The surface this nanobody covers on its target, a fungal PBDC1 homolog, is made of helices and the loops beside them. Aliphatic and aromatic side chains lie there among lysine, arginine and aspartate.

The target sequence is: MSLTQQIDPDNVPNYEDMEKQFAVKAVQHMTVYWSILEKLPGSRLRLTRLDDQIFEHFKREFPDFDPAQELDEDAMKSKQGKEKWRKFSMAYEKGDNKIEDYNFGTMLRKSPKTEYGEKETIFAVRMQFYAIEIARNRAGLNDWIYENAQKEQKKS

The starting nanobody is: QVQLVESGGGSVQAGGSLRLSCAASGSDIIGLTMGWFRQAPGKEREGVAALLSVSGSTYYANSVKGRFTVSLDNAKNTVYLQMNSLKPEDTALYYCAAAGDPFDPSLSPSSYDYWGQGTQVTVSA

Computed backbone of the complex, before any changes:
Amino acid sequence: MSLTQQIDPDNVPNYEDMEKQFAVKAVQHMTVYWSILEKLPGSRLRLTRLDDQIFEHFKREFPDFDPAQELDEDAMKSKQGKEKWRKFSMAYEKGDNKIEDYNFGTMLRKSPKTEYGEKETIFAVRMQFYAIEIARNRAGLNDWIYENAQKEQKKS
Amino acid sequence: QVQLVESGGGSVQAGGSLRLSCAASGSDIIGLTMGWFRQAPGKEREGVAALLSVSGSTYYANSVKGRFTVSLDNAKNTVYLQMNSLKPEDTALYYCAAAGDPFDPSLSPSSYDYWGQGTQVTVSA
């Protein structure tokens, strides 16, 4: 609970509580997403009701982004990168374009060529995840996950 | 676009059972969140149950817990609502809904993008 006009000391999480809450939510989201990719090719997947809008918006604001390449984490974490992503994400905060989880945390693979892993994964905001993963999915770059899961089913 | 068609409604005496079906086309339900809703005369549409299809996790309104069960059949692209121990207050038009967000189930109608036409359930005292 927080009164909008005051900072509530009981709602200012300590370091351990923040890390634990973020990790639980991000792992839950990552687990669901990976499960979906194993059961449906990413190229046929929708992640939001606004995927078309997010995809076009992302291409306009990040015209040099190549979904096949490893993410430039330093650029994303730079002052300019953080502000650009904040502006991008805020487009989905309110109104007809609202996405309820637009600013929640999640895990994002650095490259579409790897599984989730300790060194292959970064923390991201949901709108960064949607922009990048929609682009990866539409480029077919995640379809190998489904294909591998199908091969494992046949071995059973 | 997802198209949803409900069936299985009807009239039953209190204490009876009905099974509703929701056949989906246009998309695989495994990549969706599915919900069941109902609207009684003079009331707002309310959430009854939700299903996160990929995991099979289910969520229920308190008024139906222990009496209603959601399930799915991926081969038929169909979601079911088994309704047991029916009460007159369960009388409503029942709707199937699907969300374009496959991550979080919701009992709020505003979270759902696709809707069926509804099937009437009537429970006599």
């Amino acid at each position: 609970m927080s009164l909008t006009q005051q900072i509530d000391p009981d709602n200012v999480p300590n370091y351990e509580d923040m890390e634990k809450q973020f990790a639980v939510k991000a792992v839950q989201h990552m687990t669901v997403y990976w499960s979906i990719l194993e059961k449906l090719p990413g190229s046929r997947l929708r992640l939001t009701r606004l995927d078309d809008q997010i995809f076009e918006h992302f291409k306009r604001e990040f015209p040099d982004f190549d979904p096949a390449q490893e993410l430039d984490e330093d650029a994303m974490k730079s002052k300019q990168g953080k502000e650009k992503w904040r502006k991008f994400s805020m487009a989905y905060e309110k109104g007809d374009n609202k996405i309820e989880d637009y600013n929640f945390g999640t895990m994002l693979r650095k490259s579409p060529k790897t599984e989730y892993g300790e060194k292959e994964t970064i923390f991201a905001v949901r709108m960064q995840f949607y922009a990048i993963e929609i682009a990866r999915n539409r480029a077919g770059l995640n379809d190998w996950i489904y294909e591998n899961a199908q091969k494992e089913q046949k071995k059973s | 676009q997802v198209q949803l068609v409900e069936s299985g409604g009807g009239s039953v005496q209190a204490g009876g059972s009905l099974r509703l079906s929701c056949a989906a086309s246009g998309s695989d339900i495994i990549g969706l969140t599915m919900g069941w809703f109902r609207q009684a005369p003079g009331k707002e549409r309310e959430g009854v149950a939700a299903l996160l299809s990929v995991s099979g996790s289910t969520y229920y309104a308190n008024s139906v817990k222990g009496r209603f069960t959601v399930s799915l059949d991926n081969a038929k692209n169909t979601v079911y609502l088994q309704m047991n121990s029916l009460k007159p207050e369960d009388t409503a038009l029942y709707y199937c809904a699907a969300a374009g967000d496959p991550f979080d189930p919701s009992l709020s109608p505003s979270s759902y993008d696709y809707w069926g036409q509804g099937t009437q359930v009537t429970v006599s005292a």

The structures here are generated by a model, and every effect on binding is predicted from them rather than measured. Residues are numbered sequentially along each chain, not by an antibody scheme. Each step makes one mutation in the running best, initially the starting nanobody, which the model cannot place on the target with confidence.

Does the D104N variant, altered in CDR3, bind more or less tightly than the start? Far more tightly, the model predicts. A well-defined complex appears, with the binder's Asn104 hydrogen bonding to the target's Asp101. The original aspartate probably put like charges close together, whereas the amide is neutral and can donate a hydrogen bond. D104N becomes the running best.

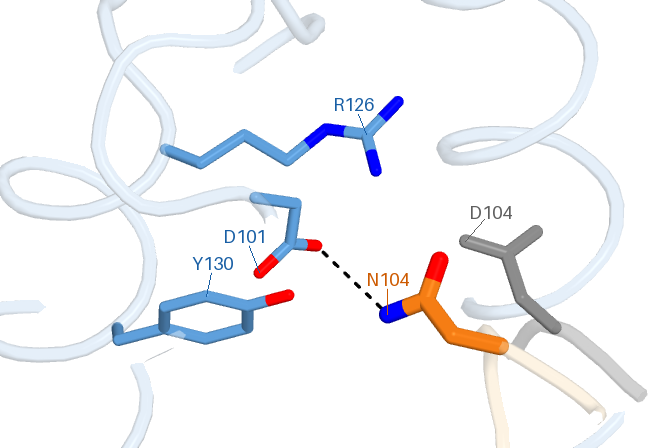
D104N near the target's Asp101, Arg126 and Tyr130, with the old side chain gray, the new one orange and target residues blue. These views use one predicted model apiece and draw its polar contacts as dashes; only those that persist from model to model count as bonds in the text.

What does L52D, in CDR2, do to binding? It is predicted to impair it severely. The binder's Leu52 rests against the target's Val32, and with aspartate there the docking becomes uncertain. A carboxylate is costly to pull out of water, and valine likely offers nothing in return.

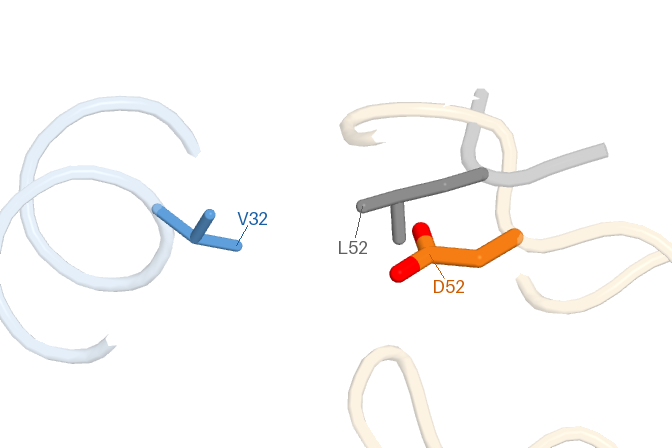
L52D beside the target's Val32.

Does F103Y, in CDR3, strengthen the binder's hold? No, predicted binding gets much weaker. The binder's Phe103 nestles among the target's His29, Val32, Tyr33, Leu47 and Tyr130, but the tyrosine variant has no reliable placement. Only a hydroxyl is added, which suggests this pocket lacks either room or a partner for it.

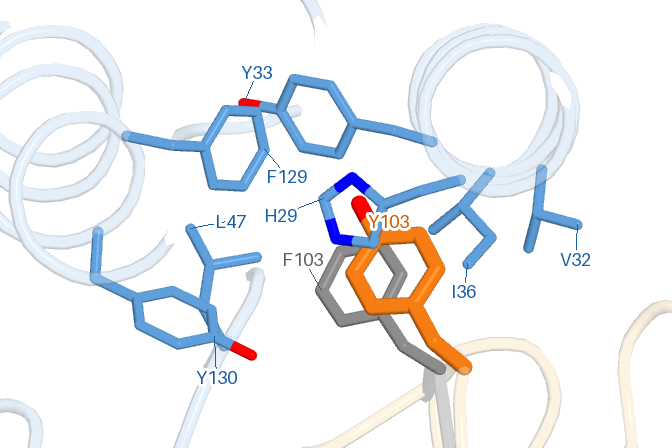
F103Y among the target's His29, Val32, Tyr33, Leu47 and Tyr130.

How does I30T, in CDR1, affect affinity? Computed affinity falls sharply. The binder's Ile30 lies against the target's Lys39 and Leu40, and threonine leaves the model unsure of the complex. Being smaller and more polar, it probably makes a poor cover for leucine and the hydrocarbon stretch of lysine.

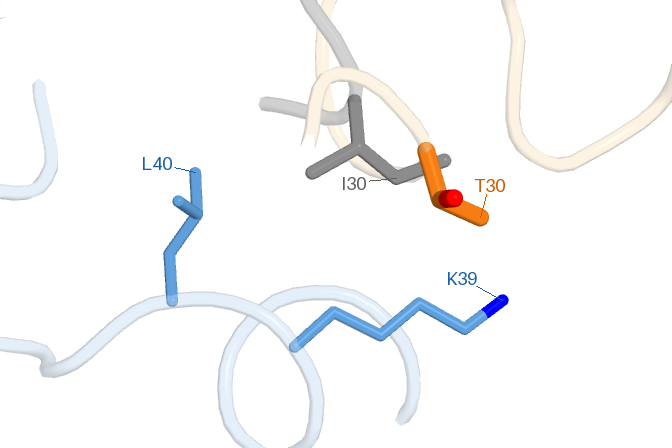
I30T next to the target's Lys39 and Leu40.

Is the P102E variant a tighter or looser binder than the running best? Much looser, by prediction. Pro102, in the binder's CDR3, sits against the target's Ile36 and Leu47, while the glutamate variant finds no convincing fit. The mutation brings charge to a greasy spot and frees the backbone, and either could hurt.

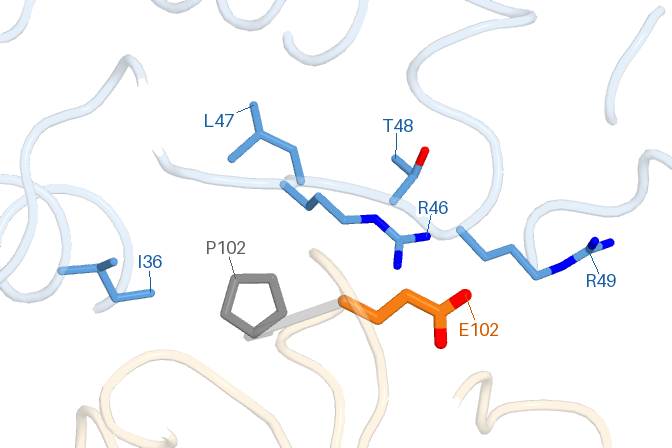
P102E, laid onto the earlier design's pose, near the target's Ile36, Arg46 and Leu47.

And F103T, what does that do to binding? The prediction is a large loss. The binder's phenyl ring leaves its pocket between the target's His29, Tyr33, Tyr130 and their neighbors, and the complex is no longer well defined. Threonine is presumably too small and polar to fill the space. Together with the tyrosine result, this points to a close match for phenylalanine.

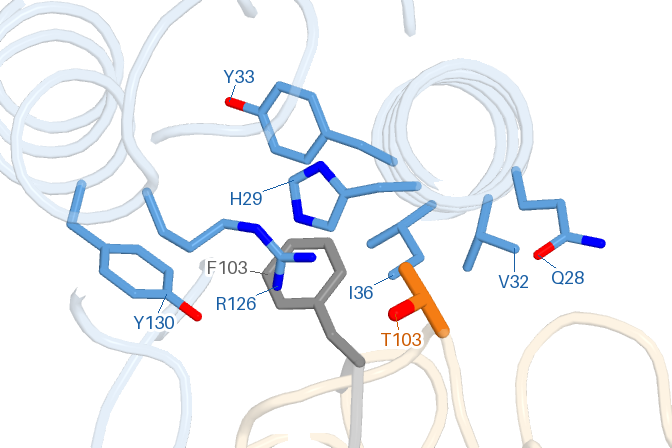
F103T with the target's His29, Val32, Tyr33 and Tyr130.

Does I30P tighten the grip on the target? No, the modelled grip is far weaker. In place of the binder's Ile30 contacts with the target's Lys39 and Leu40, there is again no dependable docking. Proline is nonpolar, but it is compact and may distort CDR1. Like threonine, it probably lacks isoleucine's reach.

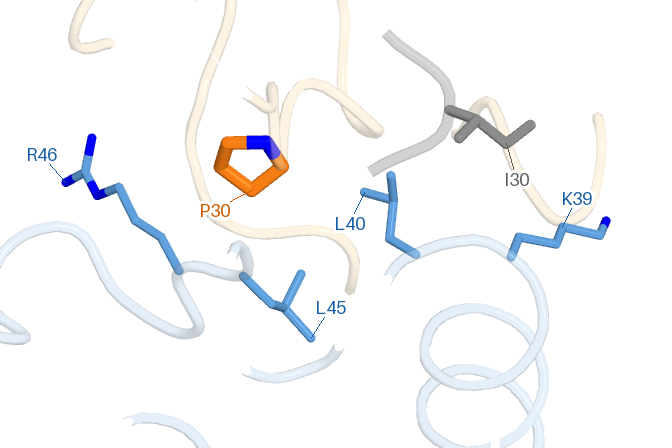
I30P, overlaid on the earlier design's pose, near the target's Lys39 and Leu40.

What is the effect of P102S on affinity? Expected affinity drops steeply. With serine replacing the binder's proline against the target's Ile36 and Leu47, the model cannot settle on an arrangement. Serine is uncharged, so charge alone is unlikely to explain the glutamate result. Both mutations give up a nonpolar ring that also constrains the loop.

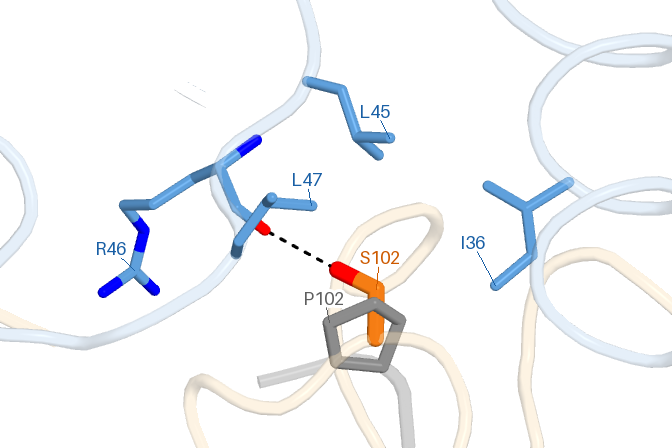
P102S beside the target's Ile36 and Leu47.

Does D101Q, in the binder's CDR3, make binding stronger or weaker? Neither, as predicted binding is about equal. Both aspartate and glutamine only graze the target's Leu47. Elsewhere, hydrogen bonds vanish from the binder's Asn104 to the target's Asp101 and from the binder's Tyr114 to the target's Arg46. That hints that D104N helps more by removing a charge than by adding a bond. The running best stands.

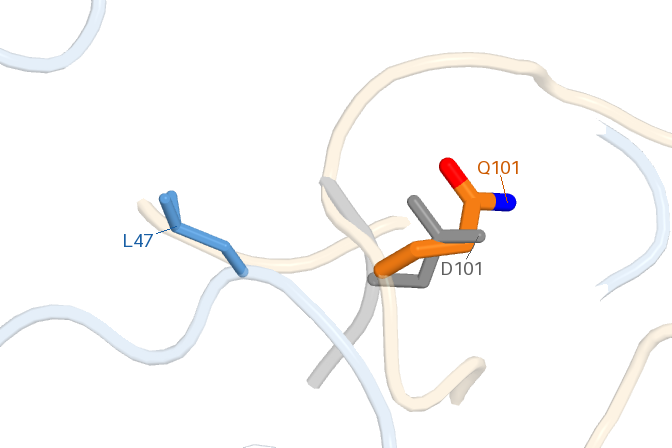
D101Q near the target's Leu47.

In short, what does G100I do to binding? It improves it, in the model. Gly100, in the binder's CDR3, merely brushes the target's Arg46, Leu47 and Thr48, whereas isoleucine settles against Arg46, Thr48 and Arg49. The binder's Phe103 also reaches the target's Phe129, though Tyr114 loses its hydrogen bond to the target's Arg46. The added packing appears to outweigh that loss, and G100I joins D104N in the running best.

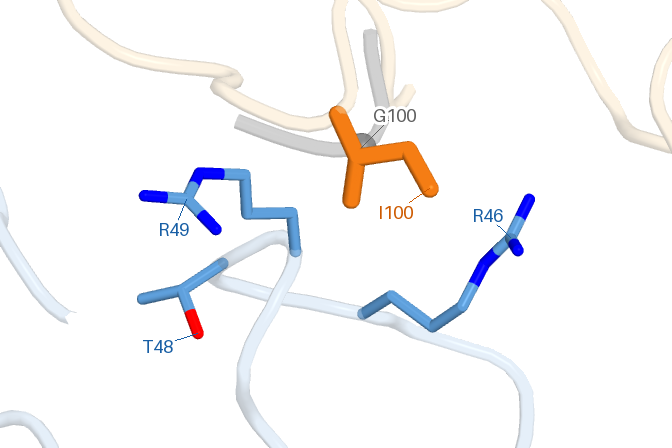
G100I against the target's Arg46, Thr48 and Arg49.

Does V54A, in CDR2, give the binder a firmer hold? No, computed binding stays roughly where it is. The binder's Val54 touches the target's Ser35, Ile36 and Lys39, and its backbone hydrogen bonds to Lys39. Alanine keeps that bond and the Ile36 contact, which may be all this position needs. Valine stays.

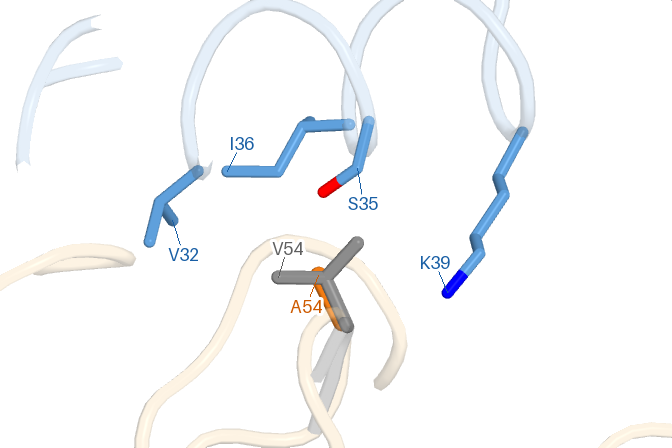
V54A near the target's Ser35, Ile36 and Lys39.

How does affinity respond to G31D, in CDR1? Predicted affinity decreases. The binder's Gly31 skims the target's Leu40, Leu45 and Arg46, while aspartate lies against Arg46, forming a salt bridge and a hydrogen bond to its backbone. The binder's Asp28 also gains a backbone hydrogen bond with Arg46, and Phe103 meets the target's Ile36.

However, the binder's Asp28, Ile30 and Val54 lose contact with the target's Leu40, Lys39 and Ser35, respectively. The loops seem to shift to accommodate the salt bridge, at a cost greater than its benefit.

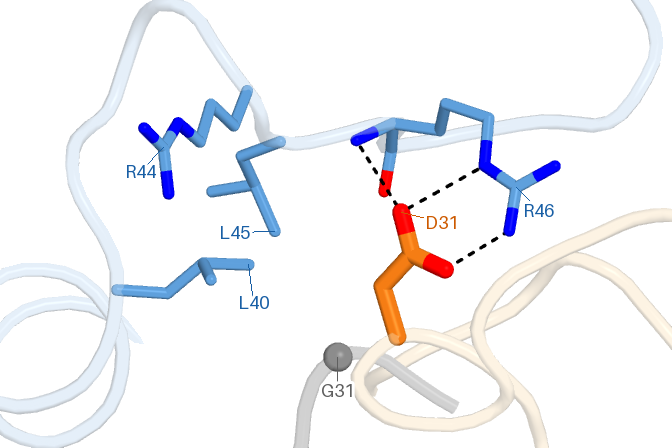
G31D with the target's Leu40, Leu45 and Arg46.

Does the Y114W variant bind more or less avidly than the running best? Less avidly, according to the prediction. Tyr114, in the binder's CDR3, has only a glancing contact with the target's Arg46, and tryptophan makes no lasting contact at all. The binder's Asp28 also slips off the target's Leu40. The larger ring may disturb nearby loops, though the contacts leave the cause unclear.

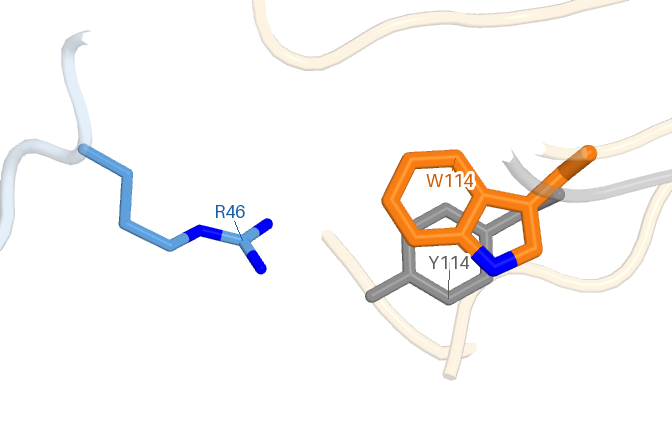
Y114W near the target's Arg46.

What difference does I100H make to binding? Little or none is predicted. The binder's histidine still leans on the target's Arg46, and it trades isoleucine's packing against Thr48 and Arg49 for a hydrogen bond between its backbone and that of Thr48. Quite different side chains can apparently serve here, provided they have some bulk. Isoleucine is retained.

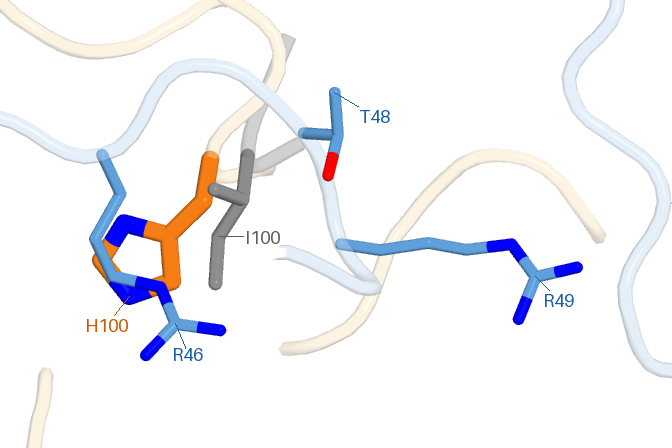
I100H with the target's Arg46, Thr48 and Arg49.

Does T58A, in CDR2, strengthen the binder's hold? Yes, modelled binding is stronger. Neither threonine nor alanine makes a steady contact with the target, and the only change at the interface is that the binder's Ile30 loses touch with the target's Leu40. The contacts do not explain the gain. T58A is carried into the running best.

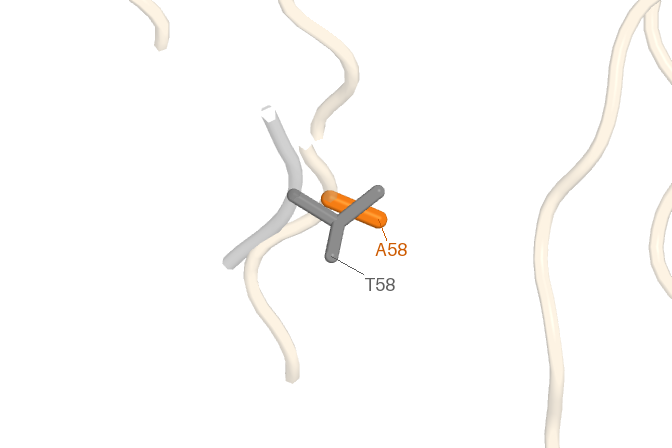
T58A, with no target residue close enough to be drawn.

What does Y114F mean for affinity? Computed affinity is about the same. The binder's faint contact with the target's Arg46 disappears, so neither it nor the tyrosine hydroxyl seems to matter much. This suggests that the cost of tryptophan comes from its size or shape. Tyrosine remains.

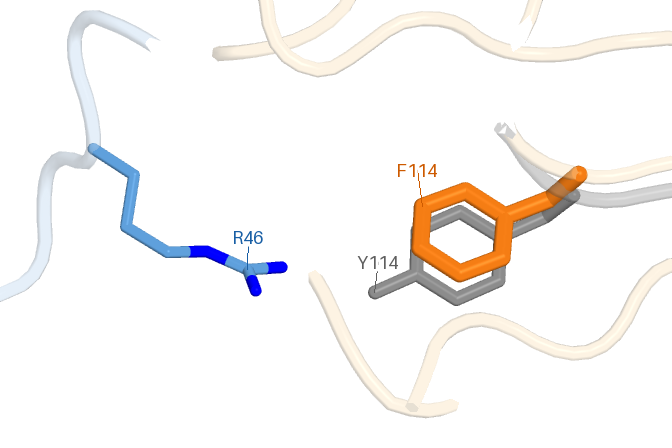
Y114F near the target's Arg46.

The best design overall carries T58A, G100I and D104N. It is predicted to bind far better than the start, with an interface the model is confident about.

Its sequence is: QVQLVESGGGSVQAGGSLRLSCAASGSDIIGLTMGWFRQAPGKEREGVAALLSVSGSAYYANSVKGRFTVSLDNAKNTVYLQMNSLKPEDTALYYCAAAIDPFNPSLSPSSYDYWGQGTQVTVSA

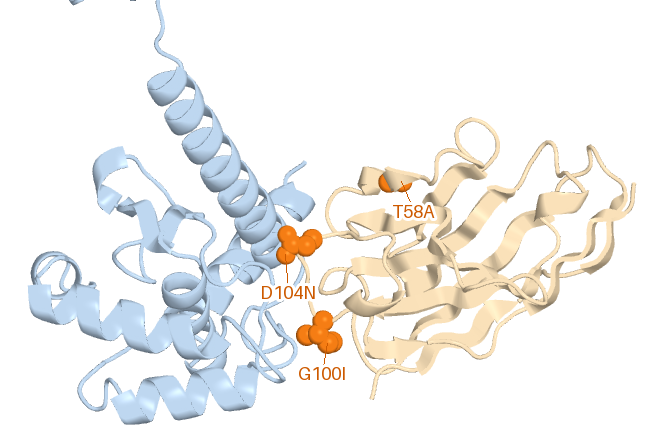
The final complex, with the target pale blue, the binder pale orange and side chains that differ from the start as orange spheres.

So what does this target want from a binder? The predictions favor a closely fitted, mostly nonpolar core. At its center is the binder's Phe103, surrounded by the target's His29, Val32, Tyr33, Ile36, Leu47, Phe129 and Tyr130. Around it, they favor the binder's Pro102 against the target's Ile36 and Leu47, Leu52 against Val32, and Ile30 against Lys39. Every replacement tried at these binder positions, whether charged, polar or a proline, is predicted to be very costly.

Beyond that core, the predictions favor neutral asparagine at binder position 104, facing the target's Asp101, and a substantial side chain at 100, either isoleucine or histidine, along the target's Arg46 loop. Alanine is preferred to threonine at 58, for unclear reasons. There is latitude at binder positions 54 (valine or alanine), 101 (aspartate or glutamine) and 114 (tyrosine or phenylalanine). The choices to avoid, by these predictions, are aspartate at 104, tryptophan at 114, and aspartate in place of Gly31, even though it offers a salt bridge.